The target is a DUF721 domain-containing protein from an Ignavibacteriota bacterium.

Target sequence: MSKTARVARRNRPQSRPEPIGAALHDLARQLGITKKLSQYSVLASWDQIVGDRIAKVTQADRIENGILFVKTATAPWRTELTMRRLEIIDKINGAVGKKIVKDIRFR

Starting antibody Fv, numbered sequentially along each chain: VH: EVQLVESGPALVKPTQTLTLTCSFSGFSLSSSSVDISWIRQPPGKALEWLALISLNKYFSYITYSSSLKTRLTISKDTSKSQVVLTMTNMDPVDTATYYCAREVFKKDTDDLYFDLWGRGTLVTVSS VL: QPVLTQPPSASGTPGQRVTISCSGSSSSIEDYIISWYQQVPGTAPKLLIYGNNKRPSGVPDRFSGSKSATSASLAISGLQSEDEADYYCAATDESYLFITVFGGGTKLTVL

The two are predicted to dock like this:
């Protein structure tokens, strides 16, 4: 099975209801936590959003400053996915319900 | 009762655009990755793969035969259970039976094959 | 993309074993997934072998497949008259966008 580079997967974040009294302090802190959980949700959802064919030849690695870094198995895949990155960004942000990803770097 | 049915014109004039529709029914998309390809066969000649479109919910993976990609466009409407192929600038050499086929892809087992074929539709390109 | 070469014809008599080759004349097929299709004249192709050597349900065990680094083979043992058909190998390249290539086909005649 000469499978070339194969990369794999992951899961989903959670927010909690806010009590009324300490809401402002908790909100500021939770915005920082919620941002990290939303970033992890993007990484965990990559396979589902892009589908099995692309998932087999890619690995979502990390998000830094709104840039999602994705390893690709081959140069043809890197070129193809780079050409389609705006559509992928739209689908990721739509799936997580928030504009988290501003750009994708395929490497 | 799983089936794929090709539909489109039987006769096309040179330079015209061919539009073919693959209507699919009777199979579940939940258990494996299932995609639709178009494959053609000129009379008495070999099979030639043309294009692929994925049926997954969010991102539609599409790829084309390298030699024909400038002439092909593939799209889907999953609410109508249809895949549409458009081929521009038809020529008599494009006379062929056109098939749509279901391709099964299972990333965990590396299975990749066309397990269900439509009956095909003959398209003749002649003046 | 690979070019898959098959002999244009093959023949045998009932009961014999026939082998049909599929080779990458200009490149290795080591990284490709091979499948085989039977086409009775006037009908659509039908899957015979997938994953290089696996048989789908309903295909008799007298059909078998194998693959090496440069070629694949379809073997038909106990040849029967209804095996008279065209046979195609196909290769899919995961490393290059899942493009699929068919071999040129082999016309099998049962004498």
């Amino acid at each position: 099975m000469s499978k070339t580079a194969r990369v794999a997967r992951r899961n989903r974040p959670q927010s909690r209801p806010e009590p009324i009294g300490a809401a402002l302090h908790d909100l500021a802190r939770q915005l920082g936590i919620t941002k990290k959980l939303s970033q992890y949700s993007v990484l965990a959802s990559w396979d589902q959003i892009v589908g099995d064919r692309i998932a087999k030849v890619t690995q979502a690695d990390r998000i830094e400053n709104g840039i999602l870094f994705v390893k690709t198995a081959t140069a043809p895949w890197r070129t193809e996915l780079t050409m389609r990155r705006l559509e992928i960004i739209d689908k990721i942000n739509g799936a997580v319900g928030k504009k988290i990803v501003k750009d994708i770097r395929f490497r | 009762e799983v089936q794929l049915v090709e539909s489109g014109p039987a006769l096309v004039k040179p330079t015209q655009t061919l539009t073919l529709t693959c209507s699919f029914s009777g199979f579940s998309l939940s258990s494996s990755s299932v995609d639709i390809s178009w494959i053609r066969q000129p009379p008495g000649k070999a099979l030639e793969w043309l294009a692929l479109i994925s049926l997954n919910k969010y991102f539609s993976y599409i790829t084309y035969s390298s030699s024909l990609k400038t002439r092909l466009t593939i799209s889907k409407d999953t609410s109508k259970s249809q895949v549409v192929l458009t081929m521009t600038n038809m020529d008599p050499v494009d006379t062929a039976t056109y098939y749509c086929a279901r391709e099964v892809f299972k990333k965990d087992t590396d299975d990749l094959y066309f397990d269900l074929w439509g009956r095909g539709t003959l398209v003749t390109v002649s003046s | 993309q690979p070019v898959l070469t098959q002999p244009p014809s093959a023949s045998g008599t009932p009961g014999q074993r026939v082998t049909i080759s599929c080779s990458g004349s200009s490149s290795s097929i080591e990284d490709y997934i091979i499948s085989w299709y039977q086409q009775v004249p006037g009908t659509a192709p039908k899957l015979l072998i997938y994953g290089n050597n696996k048989r789908p349900s309903g295909v008799p065990d007298r059909f078998s497949g194998s693959k090496s680094a440069t070629s694949a083979s379809l073997a038909i043992s106990g040849l029967q008259s209804e095996d008279e058909a065209d046979y195609y190998c196909a290769a899919t390249d995961e490393s290059y966008l899942f493009i699929t290539v068919f071999g040129g086909g082999t016309k099998l005649t049962v004498l």

Nothing here was measured, and every structure and outcome is a computed prediction.

## Heavy-chain D35I

Per the model, heavy-chain D35I probably lowered affinity sharply. Asp35, in CDR-H1, had formed a salt bridge with the target's Arg53, and with isoleucine there, no reliable pose emerged. A branched hydrocarbon cannot pair with arginine and may also have crowded the site. Asp35 stayed.

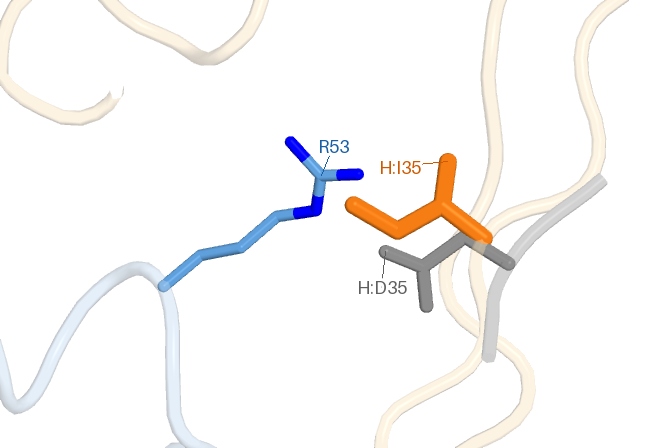
Heavy-chain D35I laid onto the earlier pose, with the old side chain gray, the new one orange and the target's Arg53 blue. In every panel, a dashed line is a polar contact in that particular model; some don't hold up in repeat predictions, and the text doesn't count them.

## Heavy-chain S54D

The heavy-chain S54D form was predicted to grip the target more tightly. Ser54, in CDR-H2, had no steady contact, and aspartate only grazed the target's Val50, so the benefit was probably indirect. Heavy-chain Asn56 settled against the target's Gly51 and heavy-chain Lys107 gained a salt bridge to the target's Asp52, although heavy-chain Ser60 lost its backbone hydrogen bond to the target's Arg84. This mutant became the best design so far.

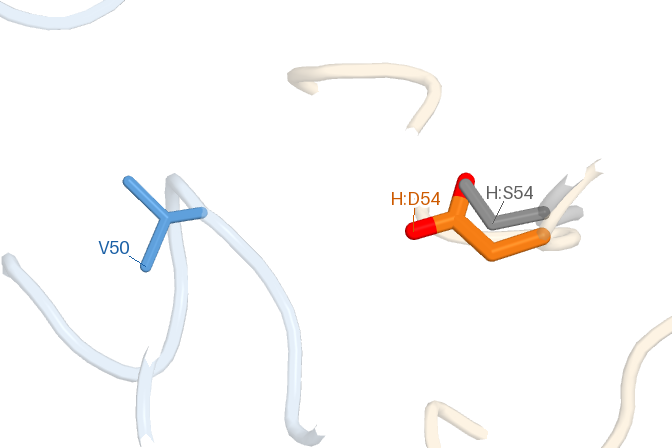
Heavy-chain S54D beside the target's Val50.

## Heavy-chain S60N

Adding heavy-chain S60N made little difference to predicted binding. Where serine had only brushed the target's Arg84, asparagine restored the backbone hydrogen bond. However, heavy-chain Tyr58 and Phe59 lost contact with the target's Ala95 and Lys91, respectively, perhaps cancelling the gain. The substitution was not kept.

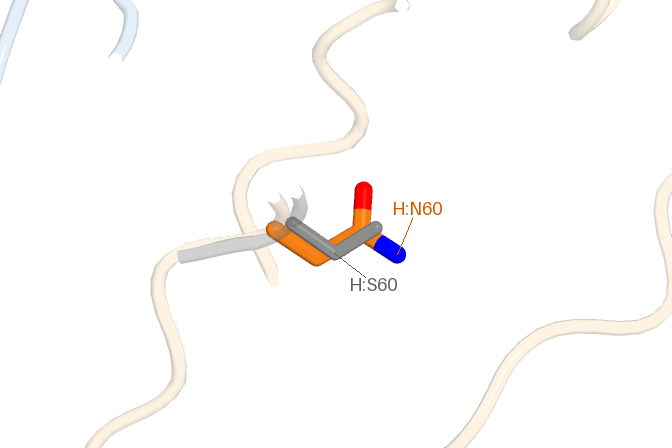
Heavy-chain S60N, with no target residue near enough to draw.

## Heavy-chain E103Y

With heavy-chain E103Y, the binder was expected to bind far less tightly. Glu103, in CDR-H3, had made another salt bridge to the target's Arg53. Tyrosine removed that charge and added a bulky ring, and the model found no convincing complex. Glu103 was retained.

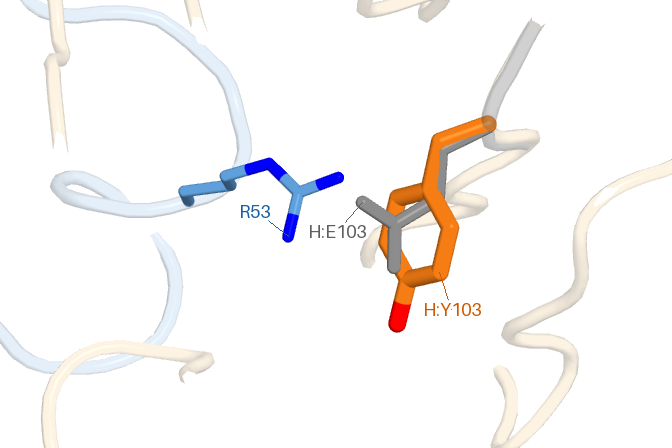
Heavy-chain E103Y laid onto the earlier pose, near the target's Arg53.

## Light-chain F98G

Carrying light-chain F98G, the binder was predicted to attach much less firmly. Phe98, in CDR-L3, had rested against the target's Arg53 and Trp77, both good partners for an aromatic ring. Glycine offered no side chain to fill that space, and no dependable pose remained. Phe98 stayed.

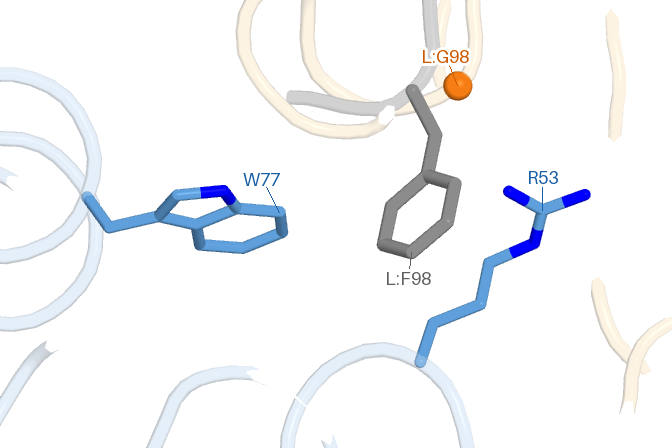
Light-chain F98G with the target's Arg53 and Trp77.

## Light-chain Y32A

Relative to the best design so far, light-chain Y32A strengthened the predicted association. Neither tyrosine nor alanine at this CDR-L1 position touched the target steadily, and heavy-chain Lys107 actually lost its salt bridge to the target's Asp52. The contacts did not explain the improvement, but Y32A was carried forward.

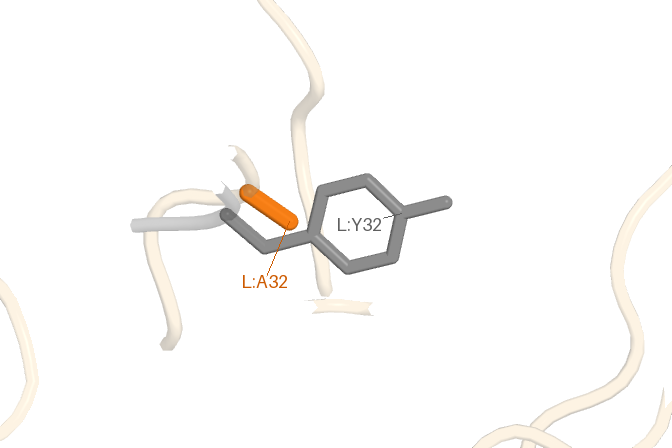
Light-chain Y32A, with no target residue within drawing range.

## Heavy-chain D54Y and F105D

Together, heavy-chain D54Y and F105D probably cut affinity steeply, according to the model. Asp54 had only skimmed the target's Val50, whereas Phe105, in CDR-H3, had lain across the target's Asp52, Arg53 and Lys56. The mutant had no trustworthy pose. Added bulk at one site or a missing ring at the other could have been responsible, and neither substitution was kept.

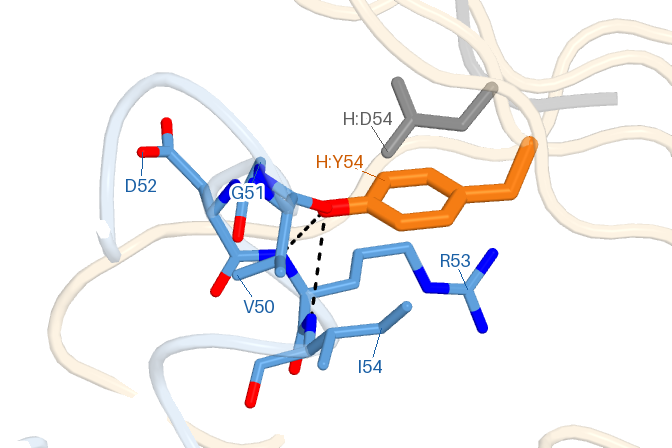
Heavy-chain D54Y beside the target's Val50, Gly51, Asp52, Arg53 and Ile54.

## Heavy-chain F59M and Y61K

The form with heavy-chain F59M and Y61K had a far weaker predicted grip. In CDR-H2, Phe59 had shared a backbone hydrogen bond with the target's Ile49 and nestled among its Val50, Ile54, Arg84, Glu87, Ile88 and Lys91. Tyr61 had leaned on the target's Ile54 and Trp77.

Replacing both rings with flexible chains, one of them charged, left no credible pose. Lost hydrophobic packing was a likely cause, though the two effects could not be separated. Both rings stayed.

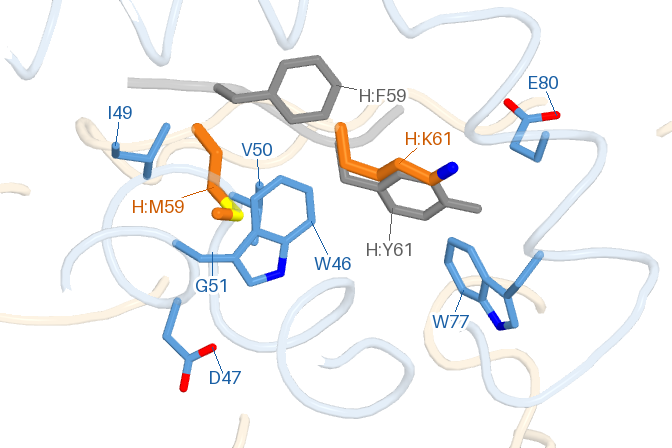
Heavy-chain F59M and Y61K laid onto the earlier pose, near target residues including Ile49, Val50 and Trp77.

## Heavy-chain D35G and S60T

Adding heavy-chain D35G and S60T made predicted binding tighter. Position 35 gave up its salt bridge to the target's Arg53, and position 60 its backbone hydrogen bond to the target's Arg84, which Ser60 had regained by then. Only glancing contacts replaced them.

Elsewhere on the heavy chain, Ser32 and Glu103 gained backbone hydrogen bonds to the target's Asp52 and Arg53, respectively, and Lys107 reached the target's Ala55. Glycine may have made room for a closer fit, but neither substitution could be credited alone. Both were carried forward.

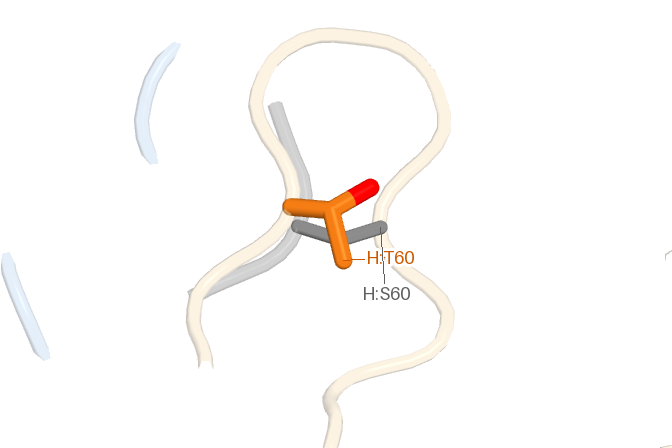
Heavy-chain S60T, with no target residue close enough to show.

## Light-chain F98V

With light-chain F98V, much weaker binding was expected. Valine lost the ring's contact with the target's Trp77 and scarcely reached its Arg53. Despite a few new contacts nearby, light-chain Glu94 lost its salt bridge to the target's Lys56, and heavy-chain Glu103 its backbone hydrogen bond to Arg53. Taken with the glycine mutant, this suggested that the site needed a large side chain. Phe98 was kept.

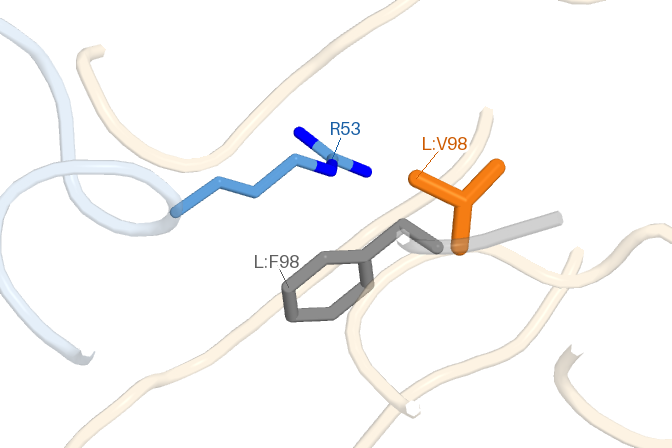
Light-chain F98V near the target's Arg53, with the old binder laid onto the new pose.

## Heavy-chain E103K and light-chain E94Y

Carrying heavy-chain E103K and light-chain E94Y, the binder was modelled as attaching far less firmly. Glu103 had paired with the target's Arg53, while Glu94, in CDR-L3, had paired with its Lys56 and made a backbone hydrogen bond to its Trp77. No reliable pose survived. Removing two acids and adding a positive charge probably clashed with this basic patch, though each substitution's share was unclear. Both glutamates stayed.

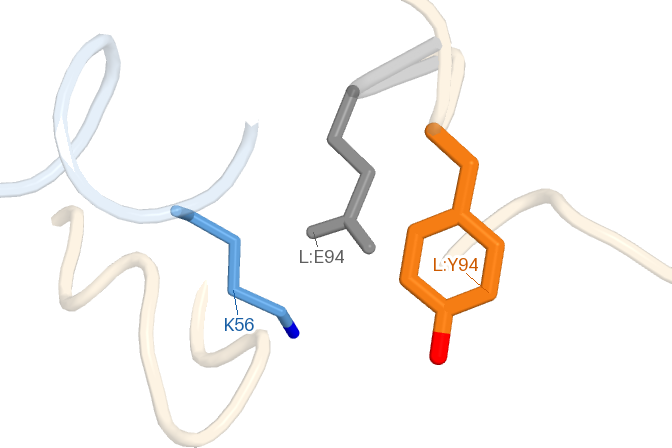
Light-chain E94Y laid onto the earlier pose, beside the target's Lys56.

## Heavy-chain G35N

Compared with the best design so far, heavy-chain G35N greatly weakened the predicted association. Like glycine, asparagine made only marginal contact with the target's Arg53. Among other shifts, heavy-chain Glu103 lost its backbone hydrogen bond to Arg53, and heavy-chain Asn56 lost a hydrogen bond to the target's Ile49. Asparagine and isoleucine may both have taken up scarce room without aspartate's compensating charge. Gly35 remained.

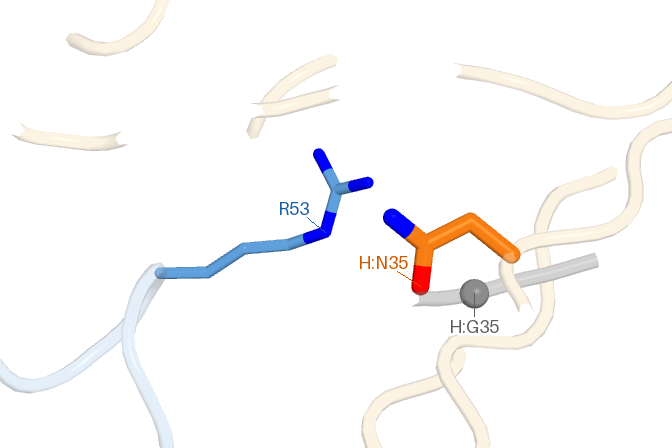
Heavy-chain G35N near the target's Arg53.

## Heavy-chain K106H

In the model, heavy-chain K106H left affinity about the same. Although it sat between two contacting CDR-H3 residues, position 106 made no steady target contact as either lysine or histidine, which probably explained the tolerance. Lys106 was retained.

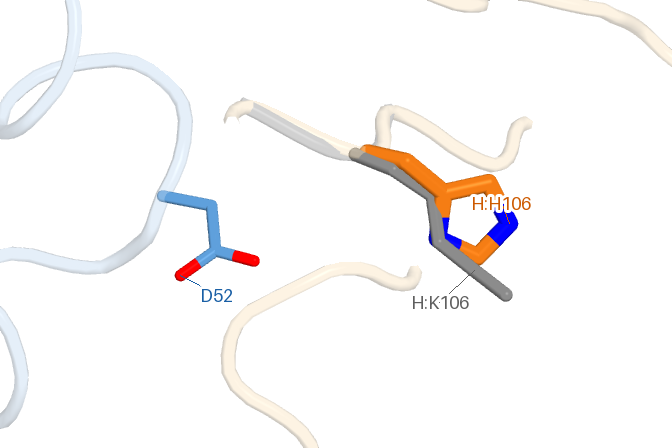
Heavy-chain K106H with the target's Asp52.

## Heavy-chain F105D

The heavy-chain F105D form was predicted to hold the target far less tightly. Aspartate made salt bridges to the target's Arg53 and Lys56 but lost the ring's contact with its Asp52. Heavy-chain Asp110 also lost its own salt bridge to Lys56, and heavy-chain Lys107 stopped packing against that residue. The new acid apparently competed with an existing partner while covering less surface. This substitution alone could therefore have accounted for the earlier result with D54Y. Phe105 stayed.

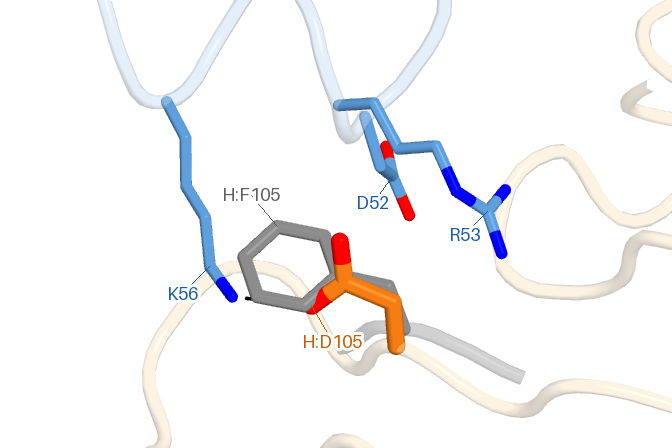
Heavy-chain F105D with the target's Asp52, Arg53 and Lys56.

## Heavy-chain Y58N

Adding heavy-chain Y58N made the expected binding much weaker. Tyr58, in CDR-H2, had pressed against the target's Gln48, Ile49 and Ala95. Small, polar asparagine probably could not cover that partly hydrophobic surface, and the model could not place the binder with confidence. Tyr58 was kept.

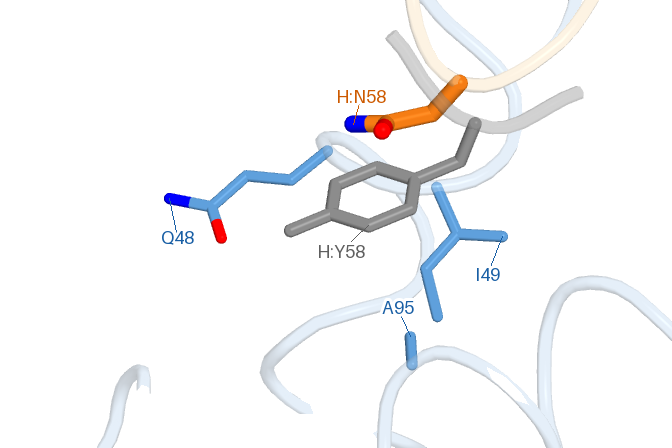
Heavy-chain Y58N with the target's Gln48, Ile49 and Ala95.

## What this target wants

The best design overall combined heavy-chain D35G, S54D and S60T with light-chain Y32A. It had a confidently modelled interface and was predicted to bind far better than the starting antibody.

Final sequence: VH: EVQLVESGPALVKPTQTLTLTCSFSGFSLSSSSVGISWIRQPPGKALEWLALIDLNKYFTYITYSSSLKTRLTISKDTSKSQVVLTMTNMDPVDTATYYCAREVFKKDTDDLYFDLWGRGTLVTVSS VL: QPVLTQPPSASGTPGQRVTISCSGSSSSIEDAIISWYQQVPGTAPKLLIYGNNKRPSGVPDRFSGSKSATSASLAISGLQSEDEADYYCAATDESYLFITVFGGGTKLTVL

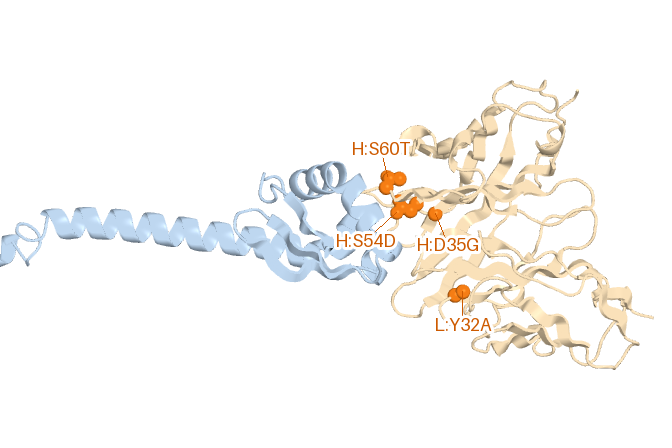
The final complex, with the target pale blue, the binder pale orange and the side chains that differ from the start as orange spheres.

The predictions favored a mix of acids and aromatic rings around the target's Arg53 and Lys56. Heavy-chain Glu103 paired with Arg53, and heavy-chain Asp110 and light-chain Glu94 with Lys56. Heavy-chain Phe105 covered both residues, while light-chain Phe98 spanned Arg53 and Trp77. The target's neighboring hydrophobic surface, including Ile49, Ile54 and Ile88, suited the rings of heavy-chain Tyr58, Phe59 and Tyr61, although the last two were only changed together.

The predicted gains came at positions that ended up with little or no target contact: aspartate at heavy-chain 54, alanine at light-chain 32, and glycine at heavy-chain 35 together with threonine at 60. The predictions argued against shrinking the contacting rings, replacing the glutamates that face the basic patch, or putting an uncharged side chain such as isoleucine or asparagine at heavy-chain 35. They also disfavored trading a well-packed ring for an acid, even when the trade created new salt bridges.